# Minibinder mutants against a DUF7716 domain-containing protein from Betaproteobacteria

Target sequence: MTAVRITTVRVALREAAERRLEEGWLYLPCSEIPALDSPCVIVSGSDESEEVAAKAGFPQEGLYTRDIEDTAKGAVQFEDPPSDDLLLEAFLYYWRFDAWLPHPGASDPPTTDEWKRNLDREFFDLLGAERADVPCHKQGCPRGAVAHSSLCRIHHFEMVKKEPCPFGEAGGR

Starting minibinder: MSEETREIVEEHLFRFIEKARFFGFFKLEFYIFELLKAVDDDPFTLDDLDDYIDDIMENVDEEEAEALARFERRLKKRLR

Predicted starting complex, target first:
Amino acid sequence: MTAVRITTVRVALREAAERRLEEGWLYLPCSEIPALDSPCVIVSGSDESEEVAAKAGFPQEGLYTRDIEDTAKGAVQFEDPPSDDLLLEAFLYYWRFDAWLPHPGASDPPTTDEWKRNLDREFFDLLGAERADVPCHKQGCPRGAVAHSSLCRIHHFEMVKKEPCPFGEAGGR
Amino acid sequence: MSEETREIVEEHLFRFIEKARFFGFFKLEFYIFELLKAVDDDPFTLDDLDDYIDDIMENVDEEEAEALARFERRLKKRLR
Repeated sequence: MTAVRITTVRVALREAAERRLEEGWLYLPCSEIPALDSPCVIVSGSDESEEVAAKAGFPQEGLYTRDIEDTAKGAVQFEDPPSDDLLLEAFLYYWRFDAWLPHPGASDPPTTDEWKRNLDREFFDLLGAERADVPCHKQGCPRGAVAHSSLCRIHHFEMVKKEPCPFGEAGGR
Repeated sequence: MSEETREIVEEHLFRFIEKARFFGFFKLEFYIFELLKAVDDDPFTLDDLDDYIDDIMENVDEEEAEALARFERRLKKRLR
């Protein structure tokens, strides 16, 4: 059975945070960035929810309600219970960018290059401490090998990634 | 695919990884990283992308597949 419920963004986000939002799709009246008091519609039980919402005056797709619940769960990590403003921030970040809010007040999502560097940094950091009593097998290297490797953090990184290690501030101090 | 389209695809795949990590979708995260590698290979088309995503959906848990399906819907809208 198709159901159409008009409410506000504020109410829908609170219901999502309390796991009371029905399964369906949220739609907005226009492509402008919504505010907490903006009207929205939730359409459930329909394979044609976009057409139903457009007919009701809400042609702009928002999010699937389970994704809204997910963004509310994300907000809880920063503040429990999350404020309405934080719920809106987490919702808007995902709606606008298809990105997961990393912290309150975050700017636009990282670029691809920033992402790649962040992932390489995580890998580098996970290599852990160098063992002073086990030398790195790279000829001429004065550093110790990391756990489970014959190489220091820098040379292990270079072996795996097959590119120069960008984190060699003074040889991985 | 065009360089512009490739950049959009890569950008959104990276963004999706943060959601996958938050929910502990480890199989999905693994396969999305493998897809990122494949996207850089020549040639890689939008048809290849569709096939790859279908393969991922068959190899991950139901909850992960549902998340990927919703992500794919939004990605397709970005690509027109």

All structures and effects were computed rather than measured, with each effect obtained by comparing predicted interfaces.

## H12L + R73Y

In the starting binder, H12 (helix 1) hydrogen-bonded to target D98, while R73 (helix 4) lay against target W25 and formed a salt bridge with target E61. The predicted effect of H12L + R73Y on binding was favorable, and this mutant became the current lead.

L12 still touched D98, without the hydrogen bond. Y73 rested against W25 and E61 and hydrogen-bonded to the latter. Tyrosine may suit this mixed aromatic and acidic patch, although the two mutations were not separated.

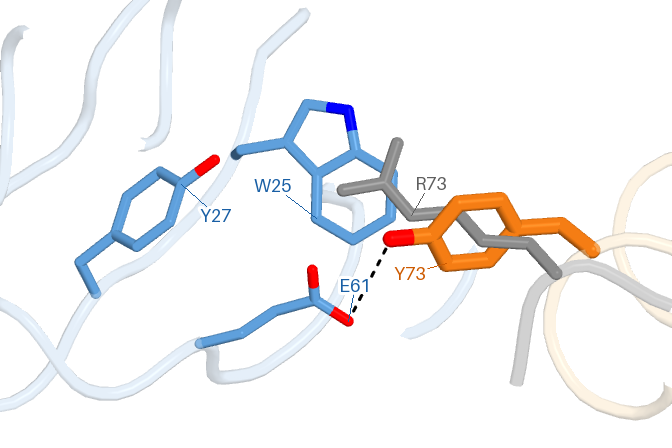
R73Y near target W25, Y27 and E61, with the old side chain in gray, the new one in orange and target residues in blue. The close-ups each come from a single predicted structure, whose polar contacts are dashed; the description keeps to bonds found in a majority of the models.

## E18D + F22L

On binder helix 1, E18 contacted target W115, and F22 lay among target K73, G74, Q77 and W100. For predicted binding, E18D + F22L was very harmful, and the lead was kept.

D18 still reached W115, but L22 retained only Q77, and binder K19 lost its salt bridge to target D67. Reduced coverage of the W100 patch, with nothing comparable gained, may explain the decline.

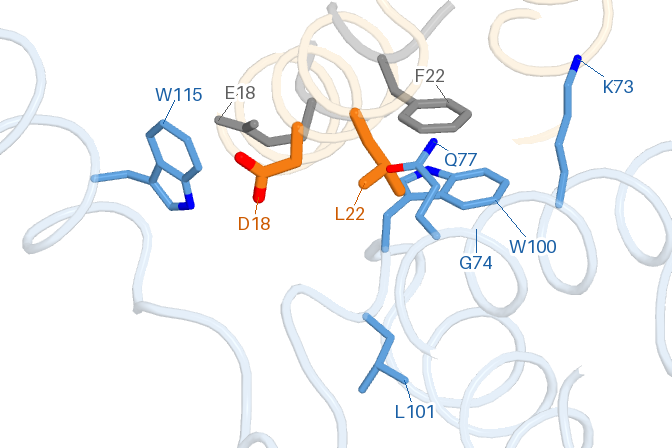
F22L and E18D with target K73, G74, Q77, W100 and W115.

## R15F + I17T + R74N

Binder R15 hydrogen-bonded to the backbone of target F97, and I17 touched target W115. Binder R74, on helix 4, hydrogen-bonded to the target's Y94 backbone and paired with its D98. By the model's reckoning, R15F + I17T + R74N was a much weaker binder than the current lead, and it was discarded.

No reliable complex was obtained. Removing two positive charges beside D98 is one possible cause.

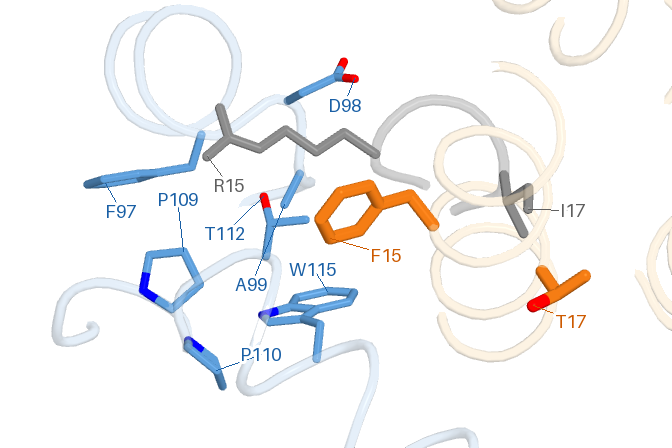
R15F and I17T near target F97, D98, A99, P109 and W115.

## F14Y + R15N + E18P

Binder F14 sat against target T112, W115, K116 and L119. R15 contacted the target's F97 backbone, D98, A99 and P109, and E18 touched its W115. Under F14Y + R15N + E18P, the predicted affinity moved upward, and all three mutations were carried forward.

Y14 preserved the phenylalanine's contacts. N15 kept the F97 hydrogen bond and added one to W115, while P18 touched both W100 and W115. Binder K19 also gained a hydrogen bond to target Y94. Proline usually strains a helix, but its compact nonpolar ring may fit these tryptophans better than a carboxylate. No mutation could be credited individually.

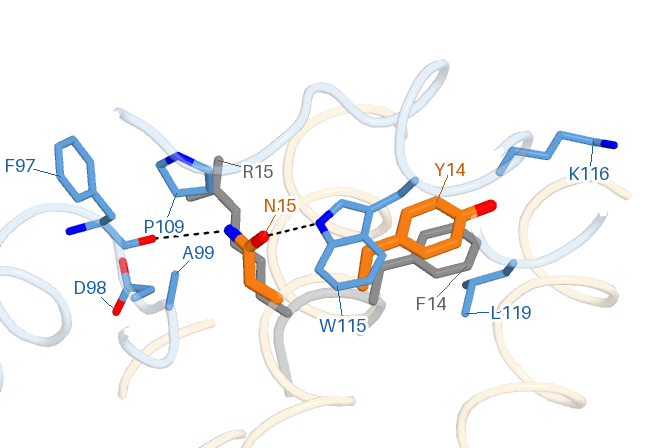
R15N and F14Y with target F97, A99, W115, K116 and L119.

## E10P + F23E + R74K

Binder E10 grazed target T112, F23 lay against target D70, K73 and W100, and R74 engaged target Y94 and D98. Relative to the current lead, E10P + F23E + R74K was predicted to weaken the association greatly, and it was not retained.

P10 remained peripheral, and K74 kept the D98 salt bridge. E23 paired with target K73 but left W100 and brought a negative charge close to D70, while binder K19 lost contacts with target D67, D70 and Y94. Repulsion and lost aromatic packing at position 23 probably contributed.

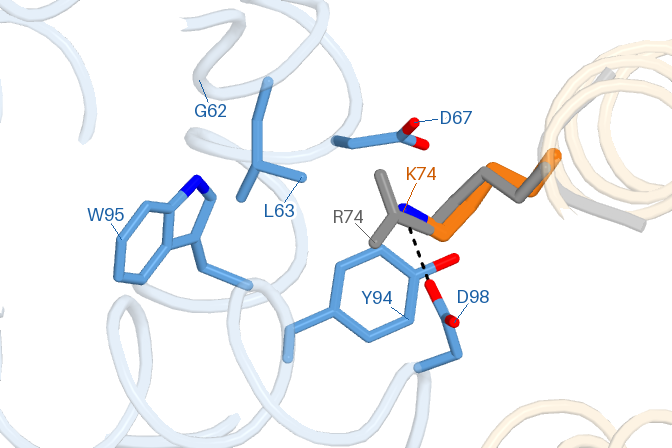
R74K near target Y94, W95 and D98.

## E11W + F22D

Binder E11 only brushed target F97 and T112, whereas F22 covered target K73, G74, Q77 and W100. The predicted affinity of E11W + F22D was essentially unaltered, so the lead stood.

W11 lay against target F97, P109 and T111 and hydrogen-bonded to the P110 backbone. D22 touched Q77 and hydrogen-bonded to W100, but gave up K73 and G74. Gains at position 11 may have offset losses at 22, or both changes may have mattered little.

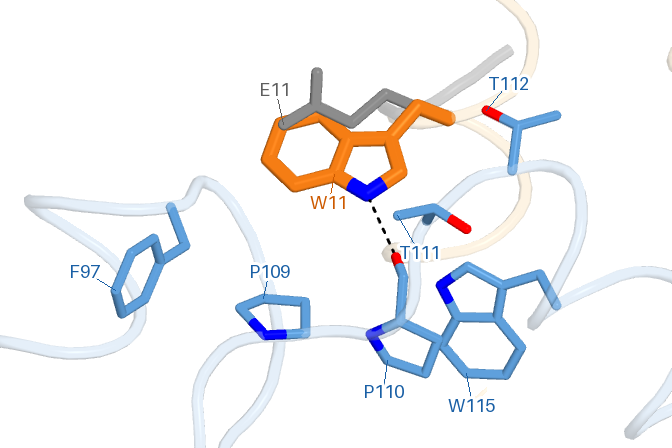
E11W with target F97, P109, P110 and T111.

## L12N + R70N

Binder L12 touched target D98. Binder R70, on helix 4, ran along target Y64 and R66 and formed salt bridges with target D67 and D70. The computed effect of L12N + R70N on binding was strongly unfavorable, and neither mutation was kept.

N12 scarcely reached D98, and N70 retained only Y64. A short, neutral amide cannot pair with the aspartates as arginine does, which probably accounted for much of the loss.

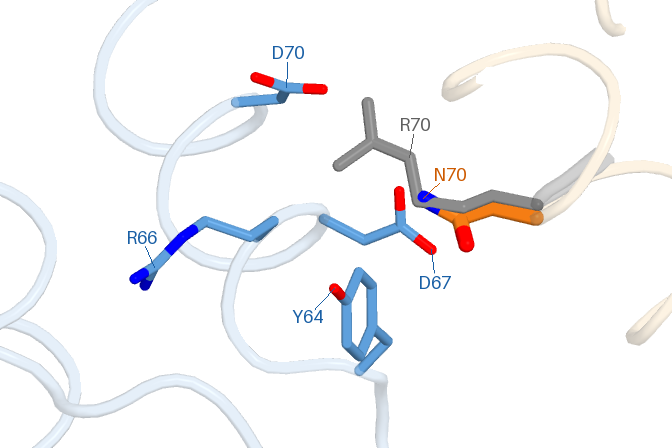
R70N with target Y64, R66, D67 and D70.

## E7T + R74K

Binder E7 was in marginal contact with target T112, and R74 bridged the target's Y94 backbone and D98. For predicted binding, E7T + R74K was inconsequential, and the lead was unchanged.

T7 stayed marginal. K74 lost the backbone hydrogen bond but still touched Y94 and paired with D98, suggesting that a long cationic side chain sufficed here. This also pointed to F23E or E10P as the liability in the earlier R74K mutant.

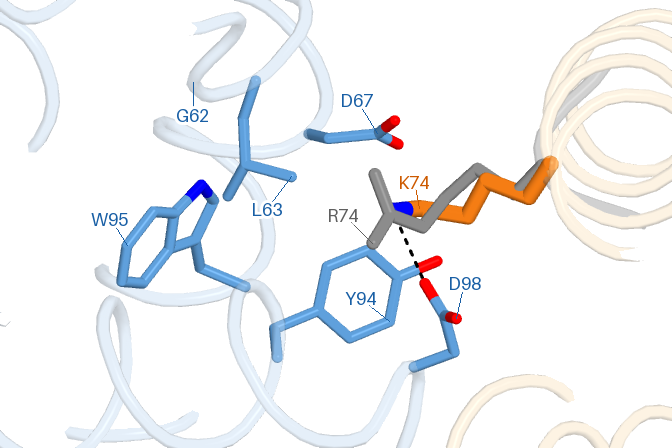
R74K beside target L63, Y94, W95 and D98.

## L12W + I17E

Binder L12 rested against target D98, and I17 lay at the fringe of target L119. The model rated L12W + I17E a far weaker binder than the current lead, and it was dropped.

The complex could not be placed with confidence, and the sparse original contacts did not explain why. Crowding by tryptophan or disruption of the binder's own packing by glutamate remained conjectures.

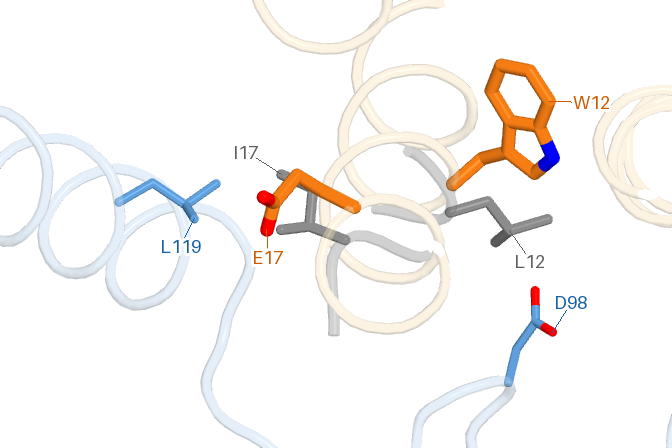
L12W and I17E near target D98 and L119.

## F22A + F23L + K77N

Binder F22 and F23 together covered target D70, K73, G74, Q77 and W100, while binder K77 (helix 4) formed a salt bridge with target E61. Under F22A + F23L + K77N, the modelled affinity moved downward, and the lead was retained.

A22 still reached Q77 and W100, L23 kept D70 and K73 but not W100, and N77 hardly touched E61. Less buried surface and the missing ion pair could both have contributed.

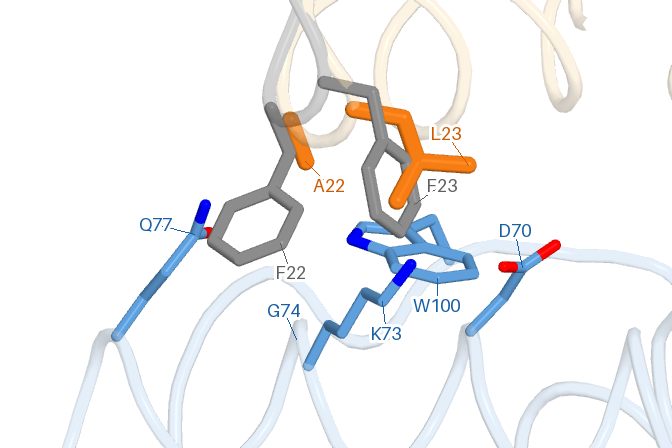
F22A and F23L with target D70, K73, G74, Q77 and W100.

## P18N + F23K + R74Q

Binder P18 touched target W100 and W115, F23 contacted target D70, K73 and W100, and R74 paired with target D98. Compared with the current lead, P18N + F23K + R74Q sharply weakened the predicted association and was set aside.

No dependable binding geometry emerged. Polar replacements beside W100 and the loss of charge at position 74 were plausible causes that could not be distinguished.

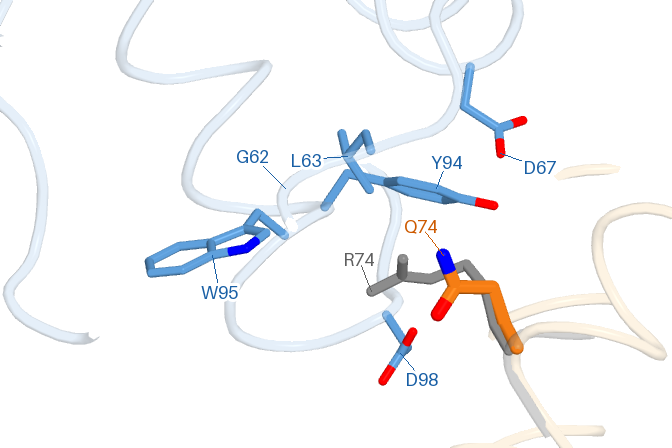
R74Q, with the mutant laid onto the earlier design's pose, near target Y94, W95 and D98.

## Y14F + N15E + F23Y

Binder Y14 lay against target T112, W115, K116 and L119, N15 hydrogen-bonded to target F97 and W115, and F23 contacted target D70, K73 and W100. The predicted affinity of Y14F + N15E + F23Y was severely compromised, so the lead remained.

The model found no convincing arrangement. Phenylalanine at position 14 had been accommodated earlier, making the other mutations likelier causes. E15, in particular, would put a negative charge near target D98.

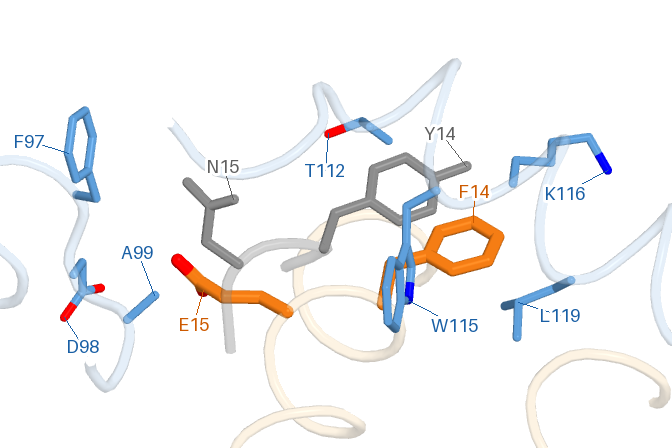
Y14F and N15E near target F97, D98, W115, K116 and L119.

## F23Y + R74M

Binder F23 lay against target D70, K73 and W100, and R74 engaged target Y94 and D98. The modelled effect of F23Y + R74M on binding was highly unfavorable, and the mutant was not pursued.

Y23 hydrogen-bonded to D70 but left W100, and M74 touched D98 without a salt bridge. Binder N15 and K19 lost their hydrogen bonds to target F97 and Y94, respectively. Given the tolerance for lysine, position 74 seemed to need charge as well as length, although Y23 may have shared responsibility.

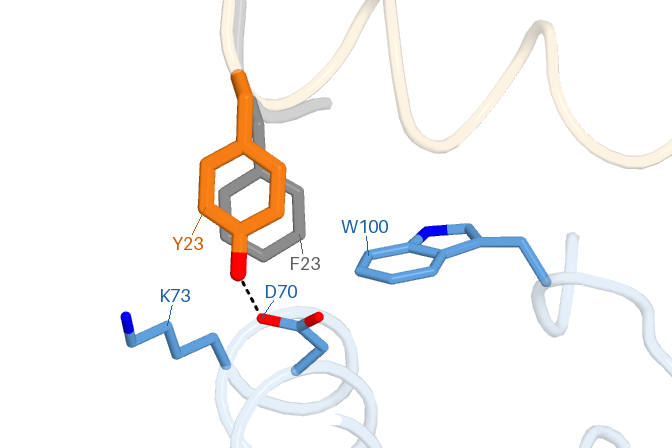
F23Y with target D70, K73 and W100.

## E10Y + Y14H + P18Y

Binder E10 skimmed target T112, Y14 spanned target T112, W115, K116 and L119, and P18 touched target W100 and W115. For computed binding, E10Y + Y14H + P18Y was markedly harmful, and the lead was kept.

Y10 made only glancing contacts, while H14 and Y18 each retained just W115. Binder F33 (helix 2) also lost target L119. The smaller, more polar histidine probably covered this surface poorly, and Y18 may have been too bulky to fit beside both tryptophans.

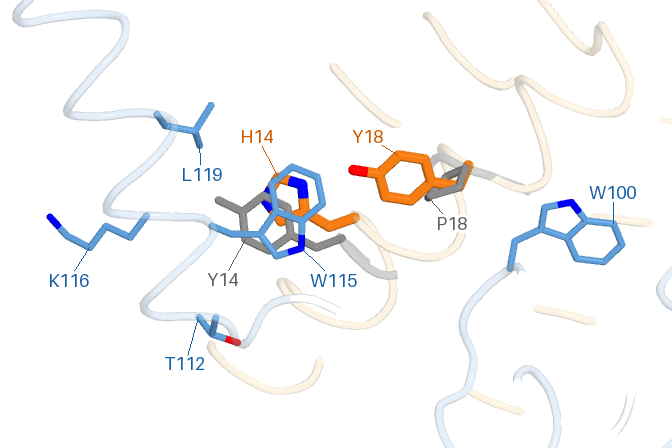
Y14H and P18Y with target W100, T112, W115, K116 and L119.

## Y14H + K19R + K77P

Binder Y14 covered the target helix around W115. K19 paired with target D67 and D70 and touched Y94 and W100, while K77 paired with target E61. By the model's estimate, Y14H + K19R + K77P was a much weaker binder than the current lead, and it was rejected.

Its placement on the target was uncertain. Y14H may again have been costly, and proline would remove the E61 salt bridge and could distort helix 4. The effect of K19R was unresolved.

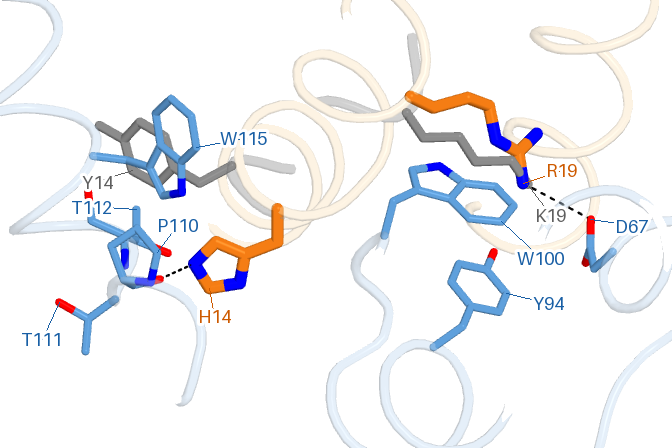
K19R and Y14H near target D67, Y94, W100, T112 and W115.

## E11Q + P18E + R74W

Binder E11 lightly touched target F97 and T112, P18 contacted target W100 and W115, and R74 engaged target Y94 and D98. Under E11Q + P18E + R74W, the predicted affinity moved steeply downward, leaving the lead in place.

Q11 gained hydrogen bonds to target P110 and T112, but E18 lost W100, and W74 lay against target W25 and L63 instead of Y94 and D98. The new contacts apparently could not replace the salt bridge and tryptophan packing.

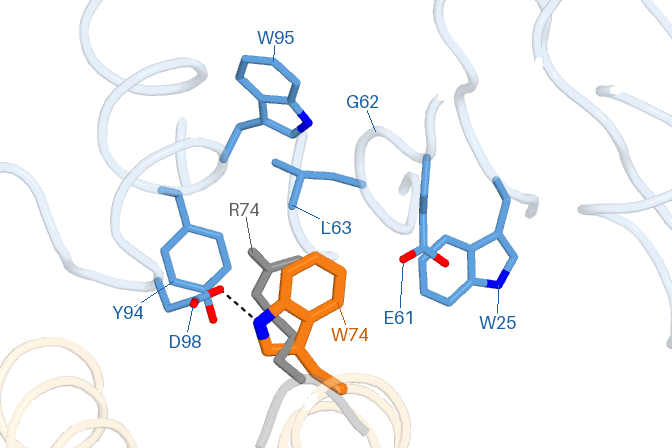
R74W with target W25, L63, Y94 and D98.

## H12L + F14Y + R15N + E18P + R73Y

The best design carried these five mutations, had a confidently modelled interface and was predicted to bind far better than the starting binder.

Final sequence: MSEETREIVEELLYNFIPKARFFGFFKLEFYIFELLKAVDDDPFTLDDLDDYIDDIMENVDEEEAEALARFEYRLKKRLR

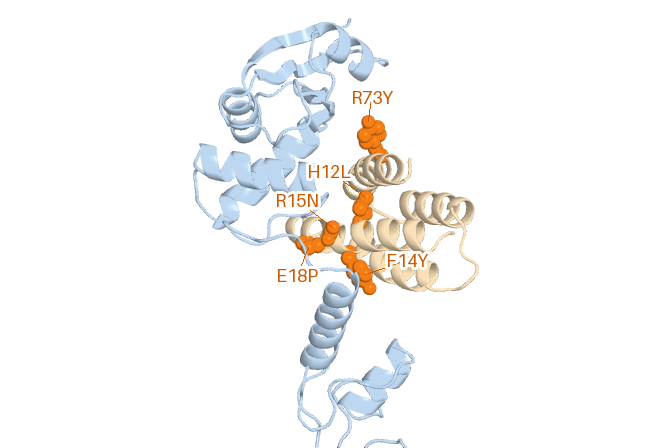
The final complex, with the target in pale blue, the binder in pale orange and side chains differing from the start as orange spheres.

## What the predictions favor

Binder helices 1 and 4 carried most of the interface. Because mutations were always combined, preferences at single positions are inferences.

On helix 1, the predictions favored tyrosine or phenylalanine at position 14 against target W115 and L119, asparagine at 15 for hydrogen bonds to F97 and W115, and compact proline at 18 against W100 and W115. Binder K19 engaged target D67, D70 and Y94. Phenylalanine was favored at 23 beside target W100, and was the safest choice at 22, although aspartate there was tolerated together with E11W.

On helix 4, the predictions favored long cations facing the target's acidic residues: arginine at 70 for D67 and D70, arginine or lysine at 74 for D98, and lysine at 77 for E61. Tyrosine suited position 73 beside target W25 and E61.

The changes to avoid were uncharged residues at binder positions 70, 74 and 77, glutamate at 15 or 23 near target aspartates, histidine at 14, and substitutions at 18 or 23 that gave up target W100. Every mutant that replaced binder I17 also fared poorly, despite that residue's limited contact with the target.